The awkward thing about this site is that it wants two kinds of chemistry at once. The target, a sugar fermentation stimulation protein C-terminal domain-containing protein from bacteria, offers mostly strand surface: greasy side chains, with lysines and arginines close by and stretches of backbone that can still hydrogen-bond. A binder has to cover the grease without burying charge badly, and it has to satisfy that backbone. The structures here are computed models, and each verdict on binding is likewise a prediction read from a modelled interface, not a measurement.

Target sequence: MRELLCRGKNCTLVENGIALFPDAVTARGLKHLVDFQQEIKGGHRAVMFYLIQRMDAEVFSPADMIDSAYSMELRKAVDNGLEILAYDVYLDLNKIYLNRKLPVRL

The starting binder is a nanobody, numbered straight along the chain rather than by an antibody scheme: QVQLVESGGGSVQAGGSLRLSCAASGSTYSILAMGWFRQAPGKEREGVAALLVVDGTPYYANSVKGRFTVSLDNAKNTVYLQMNSLKPEDTALYYCAAVVLTAPIRPPEIEYNYWGQGTQVTVSA

This is the structural model for those sequences.
């Protein structure tokens, strides 16, 4: 049975209108990308969802200068079928409010 | 799928403390937020406290600020609600809930879509 697998990543770093992930080297985040690629090989659909908790971003990119291994693996994962979504959001007790979808620039 | 199991409810006298736990299992990768809700008899269910799982940013209802603390143990996928200075008005069935990302994503908002079965908190005068 084909399943849809999703992971959320919180993103609060914005530089010059660019939302960036991660804000520090993330072995855990890298492992998640590797795991998703195995699930895609197994016939599943995988989505990485970037929650941008800033309203001053125009685009999302991986943070090449902070964690190049993550950035390389993200690009590889997308080449292998990982889907990416980025939304700027705000939260309260009851809901996560999606404001708008941001373009993804790899 | 995500499963949520609450524990830690019980009876205490006013002024007392309780700590609720909510253990999440299953596809916990997709959890964006976890929260606590409560429902007293004859009342609507209301949000009590919540946090964003990624960074632990907490949110509280005004009626519990300064008395309740929500926290997360990422290693155990467990969210806690520390309830201090309890009042009879806090008597309710307390639910753990999660915002779990599923497709399709439905603007303009994502809601709590997984719920525990609840744990009773009773505060006597």
């Amino acid at each position: 049975m084909r399943e849809l697998l999703c992971r959320g990543k919180n993103c609060t770093l914005v530089e010059n209108g660019i939302a960036l992930f991660p804000d520090a080297v993330t072995a855990r985040g890298l492992k998640h990308l590797v795991d998703f690629q195995q699930e895609i090989k197994g016939g599943h659909r995988a989505v990485m969802f970037y929650l941008i908790q800033r309203m001053d971003a125009e685009v999302f990119s991986p943070a090449d200068m902070i964690d190049s291994a993550y950035s390389m693996e993200l690009r590889k994962a997308v080449d292998n079928g990982l889907e990416i979504l980025a939304y700027d959001v705000y939260l309260d007790l009851n809901k996560i409010y999606l404001n708008r979808k941001l373009p993804v620039r790899l | 799928q995500v499963q949520l199991v609450e524990s830690g409810g019980g009876s205490v006298q006013a002024g007392g403390s309780l700590r609720l736990s909510c253990a999440a299992s299953g596809s916990t990768y997709s959890i964006l937020a976890m929260g606590w809700f409560r429902q007293a008899p004859g009342k609507e269910r209301e949000g009590v406290a919540a946090l964003l799982v990624v960074d632990g940013t907490p949110y509280y209802a005004n009626s519990v600020k300064g008395r309740f603390t929500v926290s997360l143990d990422n290693a155990k996928n467990t969210v806690y609600l520390q309830m201090n200075s309890l009042k009879p008005e806090d008597t309710a069935l307390y639910y753990c809930a999660a915002v779990v990302l599923t497709a399709p994503i439905r603007p303009p908002e994502i809601e709590y879509n997984y719920w525990g079965q609840g744990t009773q908190v009773t505060v006597s005068a």

In the starting model, the binder's third loop does much of the work. Its Leu101 and Ile105 cover the target's Phe49, its Pro108 and Ile110 make backbone hydrogen bonds to the target's Leu98 and Ile96, and its Glu109 and Glu111 both form salt bridges with the target's Lys95. The first two loops add Tyr29 against the target's Arg7, Leu52 against Asn10 and Leu91, and Asp55 hydrogen-bonded to Asn10.

The first candidate is P107G + E109S, in the third loop. Pro107 has no steady contact with the target, while Glu109 lies against the target's Lys95 and Tyr97 and pairs with the lysine's charge. With P107G + E109S in place, binding to the target is predicted to be stronger than for the starting design, so both mutations carry forward. Ser109 still rests on Lys95 and Tyr97, and Gly107 grazes Leu98. The lost salt bridge looks affordable, perhaps because Glu111 still supplies a negative charge to Lys95, but the pair can't be split into separate contributions.

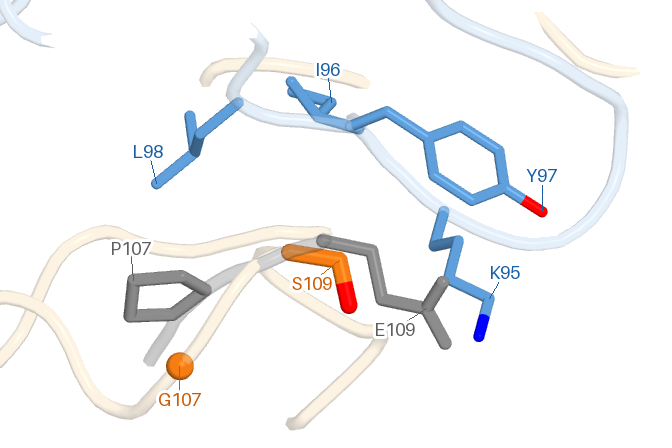
P107G + E109S, with the old side chains in gray, the new ones in orange and the target's Lys95, Ile96, Tyr97 and Leu98 in blue. Throughout, dashed lines are the polar contacts of just the one model drawn; the description keeps to bonds found in a majority of the models.

Next comes A33V, in the first loop, where Ala33 only grazes the target's Leu91 and Ile96. According to the prediction, A33V makes the binder better at holding the target, and it joins the parent sequence. Val33 now sits firmly against Ile96. The likely reason is simple: a larger greasy side chain covers more of a greasy neighbor.

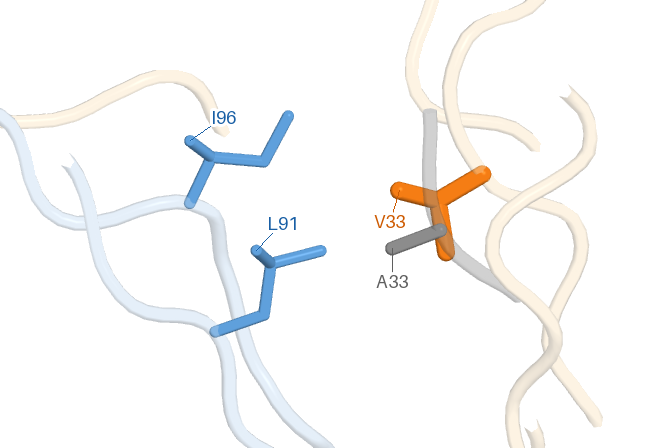
A33V beside the target's Leu91 and Ile96.

The next candidate is I110W. Ile110 touches the target's Phe49 and Leu98 and shares a backbone hydrogen bond with Ile96. Think of I110W as a predicted downgrade to binding; the parent sequence stays as it was. Trp110 keeps the backbone bond and reaches more residues, adding Leu51 and Ile96, yet the binder's Ala50 loses its contact with the target's Leu93. My inference is that the indole is too bulky here and costs fit elsewhere.

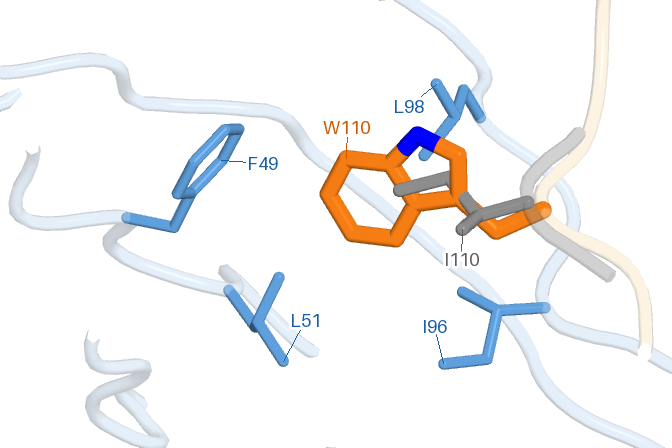
I110W beside the target's Phe49, Leu51, Ile96 and Leu98.

Y29R + V99W changes the first and third loops together. Tyr29 lies against the target's Arg7 and Phe36, and Val99 has only a faint contact with Ile96. Y29R + V99W is expected to weaken binding severely, so it is dropped. The model gives no trustworthy placement for either new side chain. Putting an arginine near the target's Arg7 invites charge repulsion, which may contribute, but the tryptophan could matter just as much.

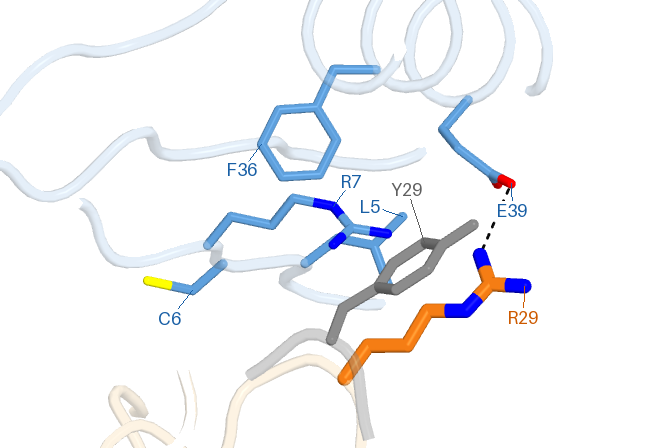
Y29R near the target's Leu5, Cys6, Arg7, Phe36 and Glu39.

L52N + Y112Q follows. Leu52, in the second loop, covers the target's Leu91; Tyr112, late in the third, rests on Asn94. With L52N + Y112Q in place, binding to the target is predicted to be far weaker than for the parent sequence, which stands. Neither new residue can be placed reliably. Both mutations swap a large hydrophobic or aromatic surface for a polar amide, a plausible cause, though the two effects are not separated.

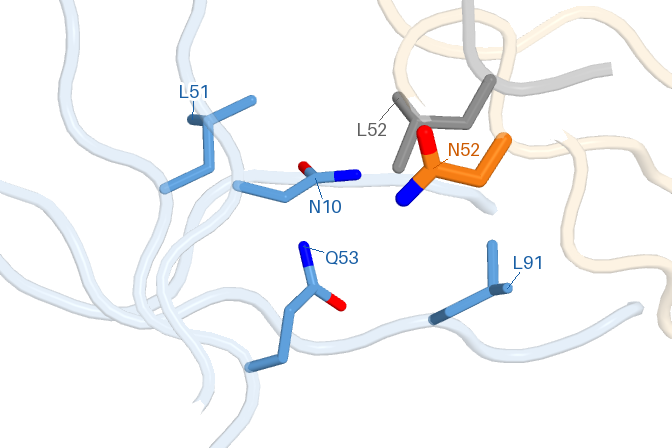
L52N near the target's Asn10, Leu51, Gln53 and Leu91.

In L101K + P108W, both mutations fall in the third loop. Leu101 nestles against the target's Cys6 and Phe49, and Pro108 makes a backbone hydrogen bond with Leu98. According to the prediction, L101K + P108W makes the binder much worse at holding the target, and neither change is kept. No dependable pose comes out of the model. A lysine's charge is probably a poor match for the greasy surface that Leu101 covers, but the share owed to P108W is unknown.

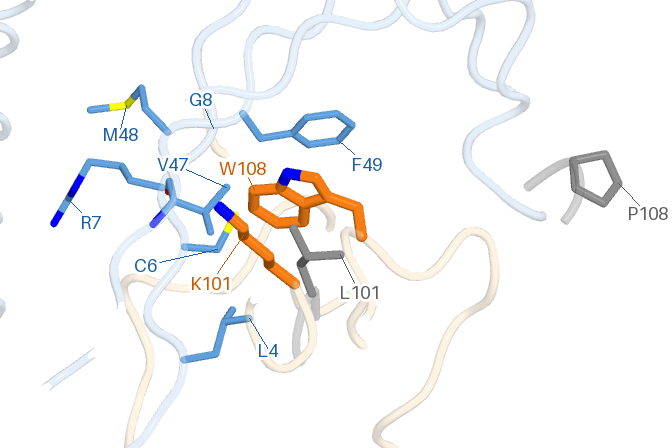
P108W + L101K, laid onto the earlier design's pose, near the target's Leu4, Cys6, Arg7, Gly8, Val47, Met48 and Phe49.

Y29W + V99Y returns to the pair that meets the target's Arg7 and Phe36 (Tyr29) and, lightly, Ile96 (Val99). Think of Y29W + V99Y as a large predicted downgrade to binding; the parent sequence is unchanged. Again the new side chains have no reliable position, so contacts can't explain the result. Both residues get bigger, and crowding is a reasonable suspicion, no more.

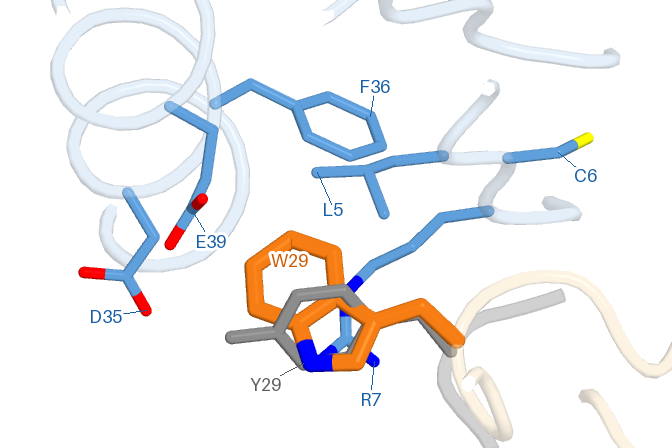
Y29W near the target's Leu5, Cys6, Arg7, Asp35, Phe36 and Glu39.

L52D + L101T trims two leucines, one on the target's Leu91 and the other on Cys6 and Phe49. L52D + L101T is expected to weaken binding greatly, so both leucines stay. Asp52 does hydrogen-bond to the target's Asn10 and Gln53, and Thr101 touches Gly8 and Phe49. Meanwhile the binder's Asp55 loses its bond to Asn10, and the Ser30 side chain loses its bond to the backbone of Cys6. The new polar contacts apparently don't repay the lost greasy cover.

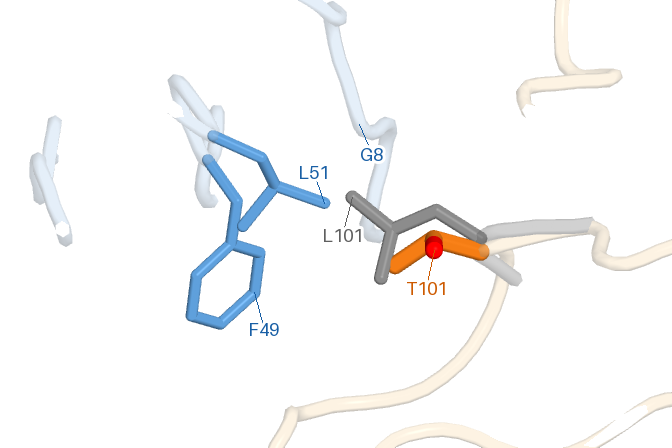
L101T near the target's Gly8, Phe49 and Leu51, with the old binder laid onto the new pose.

V99I stands alone this time, replacing a valine that just reaches the target's Ile96. With V99I in place, binding to the target is predicted to be about the same as for the parent sequence, and the mutation is not carried forward. Ile99 gains fuller contact with Ile96 and also meets Lys95. One extra carbon is a small change, which may be why the added contact counts for little.

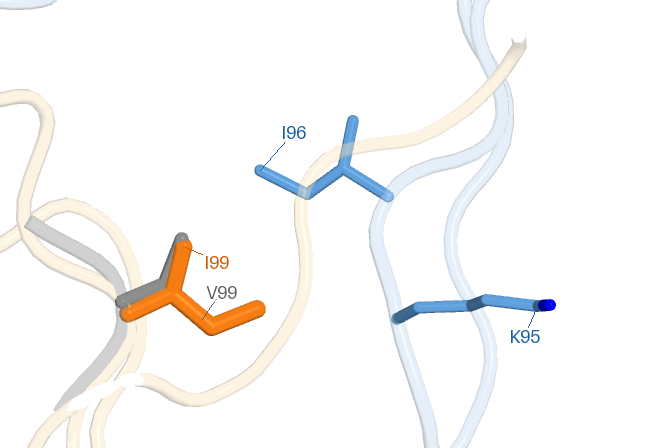
V99I beside the target's Lys95 and Ile96.

L101F + I105A enlarges one third-loop residue and shrinks another. Leu101 covers the target's Cys6 and Phe49; Ile105 covers Tyr87. According to the prediction, L101F + I105A makes the binder no better or worse at holding the target, and the parent sequence remains. Phe101 spreads over Leu4, Cys6, Val47, Phe49 and Leu85, while Ala105 only skims Tyr87 and Leu98. The likeliest reading is a trade, with surface gained at one position and lost at the other.

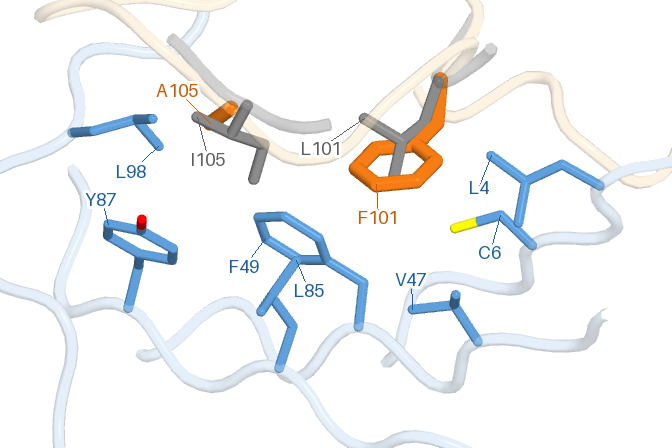
L101F + I105A near the target's Leu4, Cys6, Val47, Phe49, Leu85, Tyr87 and Leu98.

P108D tests the residue whose backbone hydrogen-bonds with the target's Leu98. Think of P108D as a large predicted downgrade to binding, and it is discarded. The backbone bond survives, and the only listed loss is the binder's Ala50 against Leu93. Those contacts don't account for so large a drop; a negative charge placed beside a leucine is one possible cause.

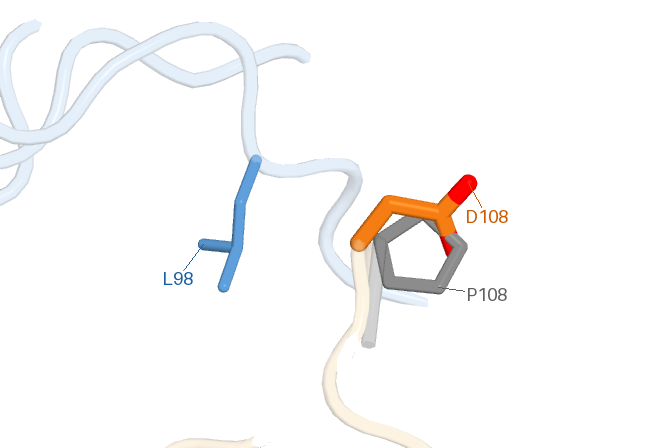
P108D beside the target's Leu98.

S109V alters the serine now resting on the target's Lys95. S109V is expected to weaken binding, so serine stays. Val109 touches both Lys95 and Tyr97, so contact is not what's missing. A plausible reason is that a greasy side chain suits the lysine's charge less well than a small polar one.

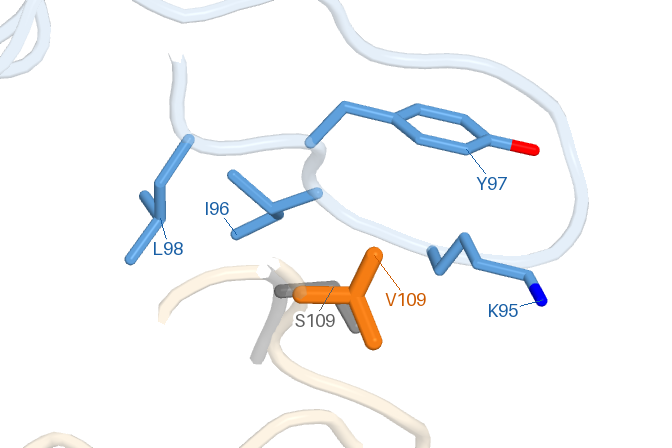
S109V near the target's Lys95, Ile96, Tyr97 and Leu98.

S30P affects a first-loop serine that bonds to the target's Cys6 twice over, backbone to backbone and through its side chain to the backbone. With S30P in place, binding to the target is predicted to be far weaker than for the parent sequence, which is retained. The model finds no reliable placement for Pro30. Proline has neither the serine hydroxyl nor a backbone N–H, so lost hydrogen bonding is the natural inference.

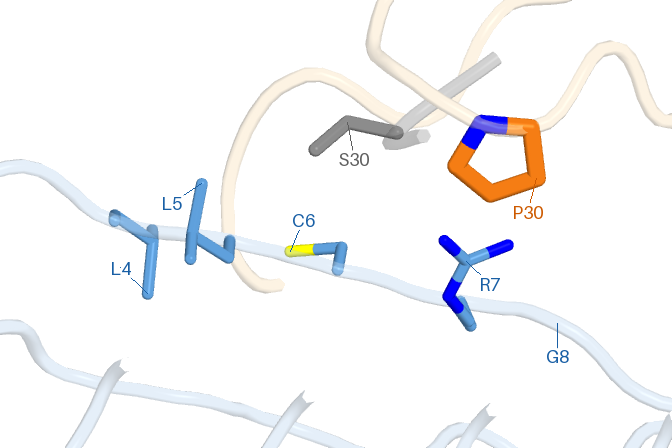
S30P near the target's Leu4, Leu5, Cys6, Arg7 and Gly8.

L52P + S109V combines a change at the leucine on the target's Leu91 with the valine already seen at the Lys95 contact. According to the prediction, L52P + S109V makes the binder worse at holding the target, and the parent sequence is kept. Pro52 still touches Leu91, and Val109 meets Lys95 and Tyr97, but Asp55 loses its bond to Asn10 and Glu111 its salt bridge to Lys95. S109V is predicted to hurt by itself, so this result says little about L52P.

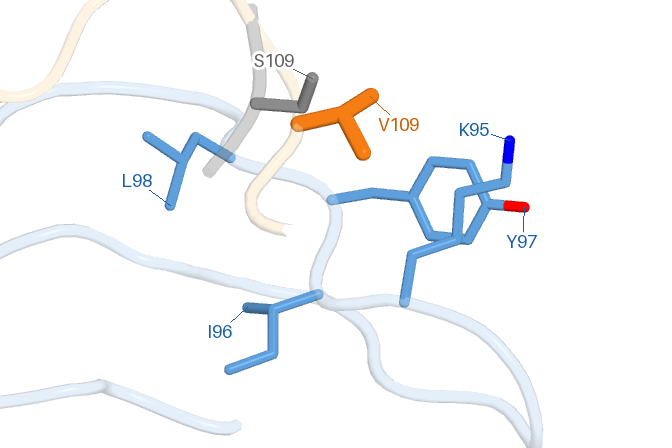
S109V, from the candidate that also carries L52P, near the target's Lys95, Ile96, Tyr97 and Leu98.

A103P sits mid-way along the third loop, where Ala103 has no steady contact in the current parent sequence. Think of A103P as a predicted upgrade to binding, and it is carried forward. Pro103 now lies against the target's Cys6 and Val47. The larger nonpolar side chain probably helps by covering surface that alanine leaves open.

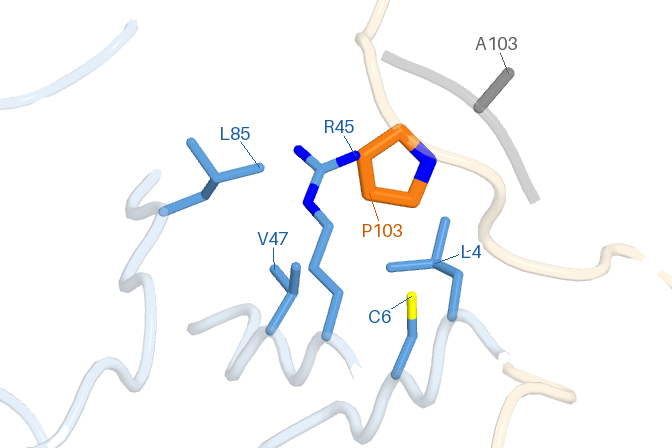
A103P near the target's Leu4, Cys6, Arg45, Val47 and Leu85.

Y29I + V99I pairs a new first-loop mutation with the isoleucine seen before. Tyr29 touches the target's Arg7, and Val99 lightly meets Ile96. Y29I + V99I is expected to improve binding, and both enter the parent sequence. Ile29 contacts Arg7 and Phe36, and Ile99 contacts Lys95 and Ile96. Elsewhere, the binder's Tyr59 gains Asp92 and Pro103 gains Leu85, while Ser109 loses Lys95. Since V99I alone is predicted neutral in an earlier parent, Y29I may matter more, but it is never isolated.

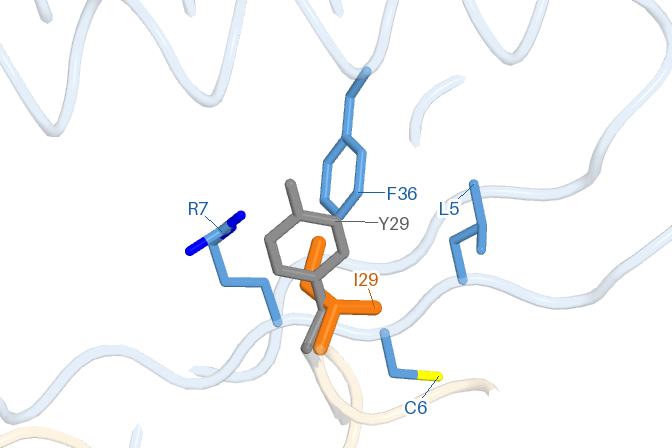
Y29I near the target's Leu5, Cys6, Arg7 and Phe36.

D55Y + I110A touches two anchors: Asp55, hydrogen-bonded to the target's Asn10, and Ile110, which covers Leu98 and shares a backbone bond with Ile96. With D55Y + I110A in place, binding to the target is predicted to be far weaker than for the parent sequence, so neither is kept. Tyr55 bonds to Asn10 through its backbone, and Ala110 keeps its backbone bond but loses Leu98. The missing greasy bulk at 110 is a likely contributor, though D55Y can't be cleared.

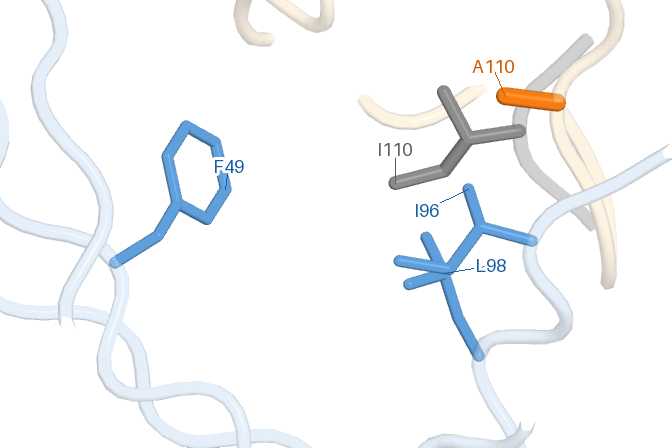
I110A near the target's Phe49, Ile96 and Leu98.

The overall best is therefore the parent sequence carrying Y29I, A33V, V99I, A103P, P107G and E109S, predicted to bind far better than the start: QVQLVESGGGSVQAGGSLRLSCAASGSTISILVMGWFRQAPGKEREGVAALLVVDGTPYYANSVKGRFTVSLDNAKNTVYLQMNSLKPEDTALYYCAAIVLTPPIRGPSIEYNYWGQGTQVTVSA

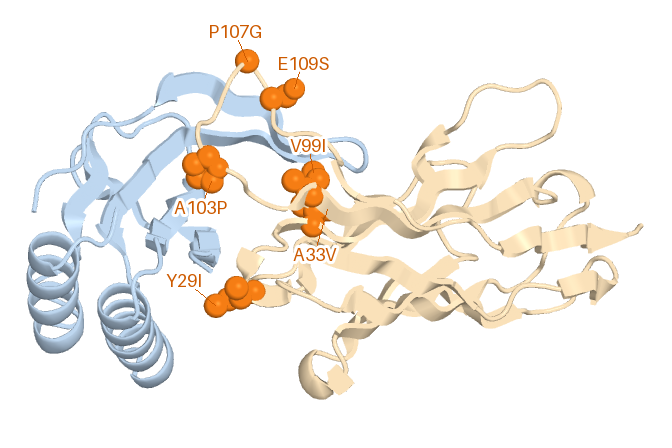
The whole final complex, with the target in pale blue, the binder in pale orange and the side chains that differ from the start as orange spheres.

So what does this target want from a binder? The predictions favor medium-sized greasy side chains over its strands. Val33 and Ile99 meet the target's Ile96, Leu52 meets Leu91, Leu101 meets Cys6 and Phe49, and Pro103 covers Cys6, Val47 and Leu85. At 101, phenylalanine looks tolerable alongside I105A, whereas lysine and threonine appear only in pairs predicted to fail badly. At 52, asparagine and aspartate have the same record, and proline remains unresolved. Ile29 is favored together with Ile99; arginine or tryptophan at 29 fares badly, but always with a bulky aromatic at 99.

Size has limits. At 110, isoleucine is favored: tryptophan is predicted to be worse by itself, and alanine is part of a much worse pair. Keep Ser30 for its bonds to the target's Cys6, and Pro108 beside Leu98, since S30P and P108D are each predicted to be very damaging alone. Near Lys95, the predictions prefer serine to valine at 109, while the gain over glutamate comes only with P107G. Glu111 keeps a salt bridge to that lysine and Asp55 a hydrogen bond to Asn10; both are sensible to preserve, though Glu111 is never varied and Asp55 only in a pair. Above all, avoid judging a mutation by contacts alone: I110W and S109V both touch more of the target and are still predicted to bind less well.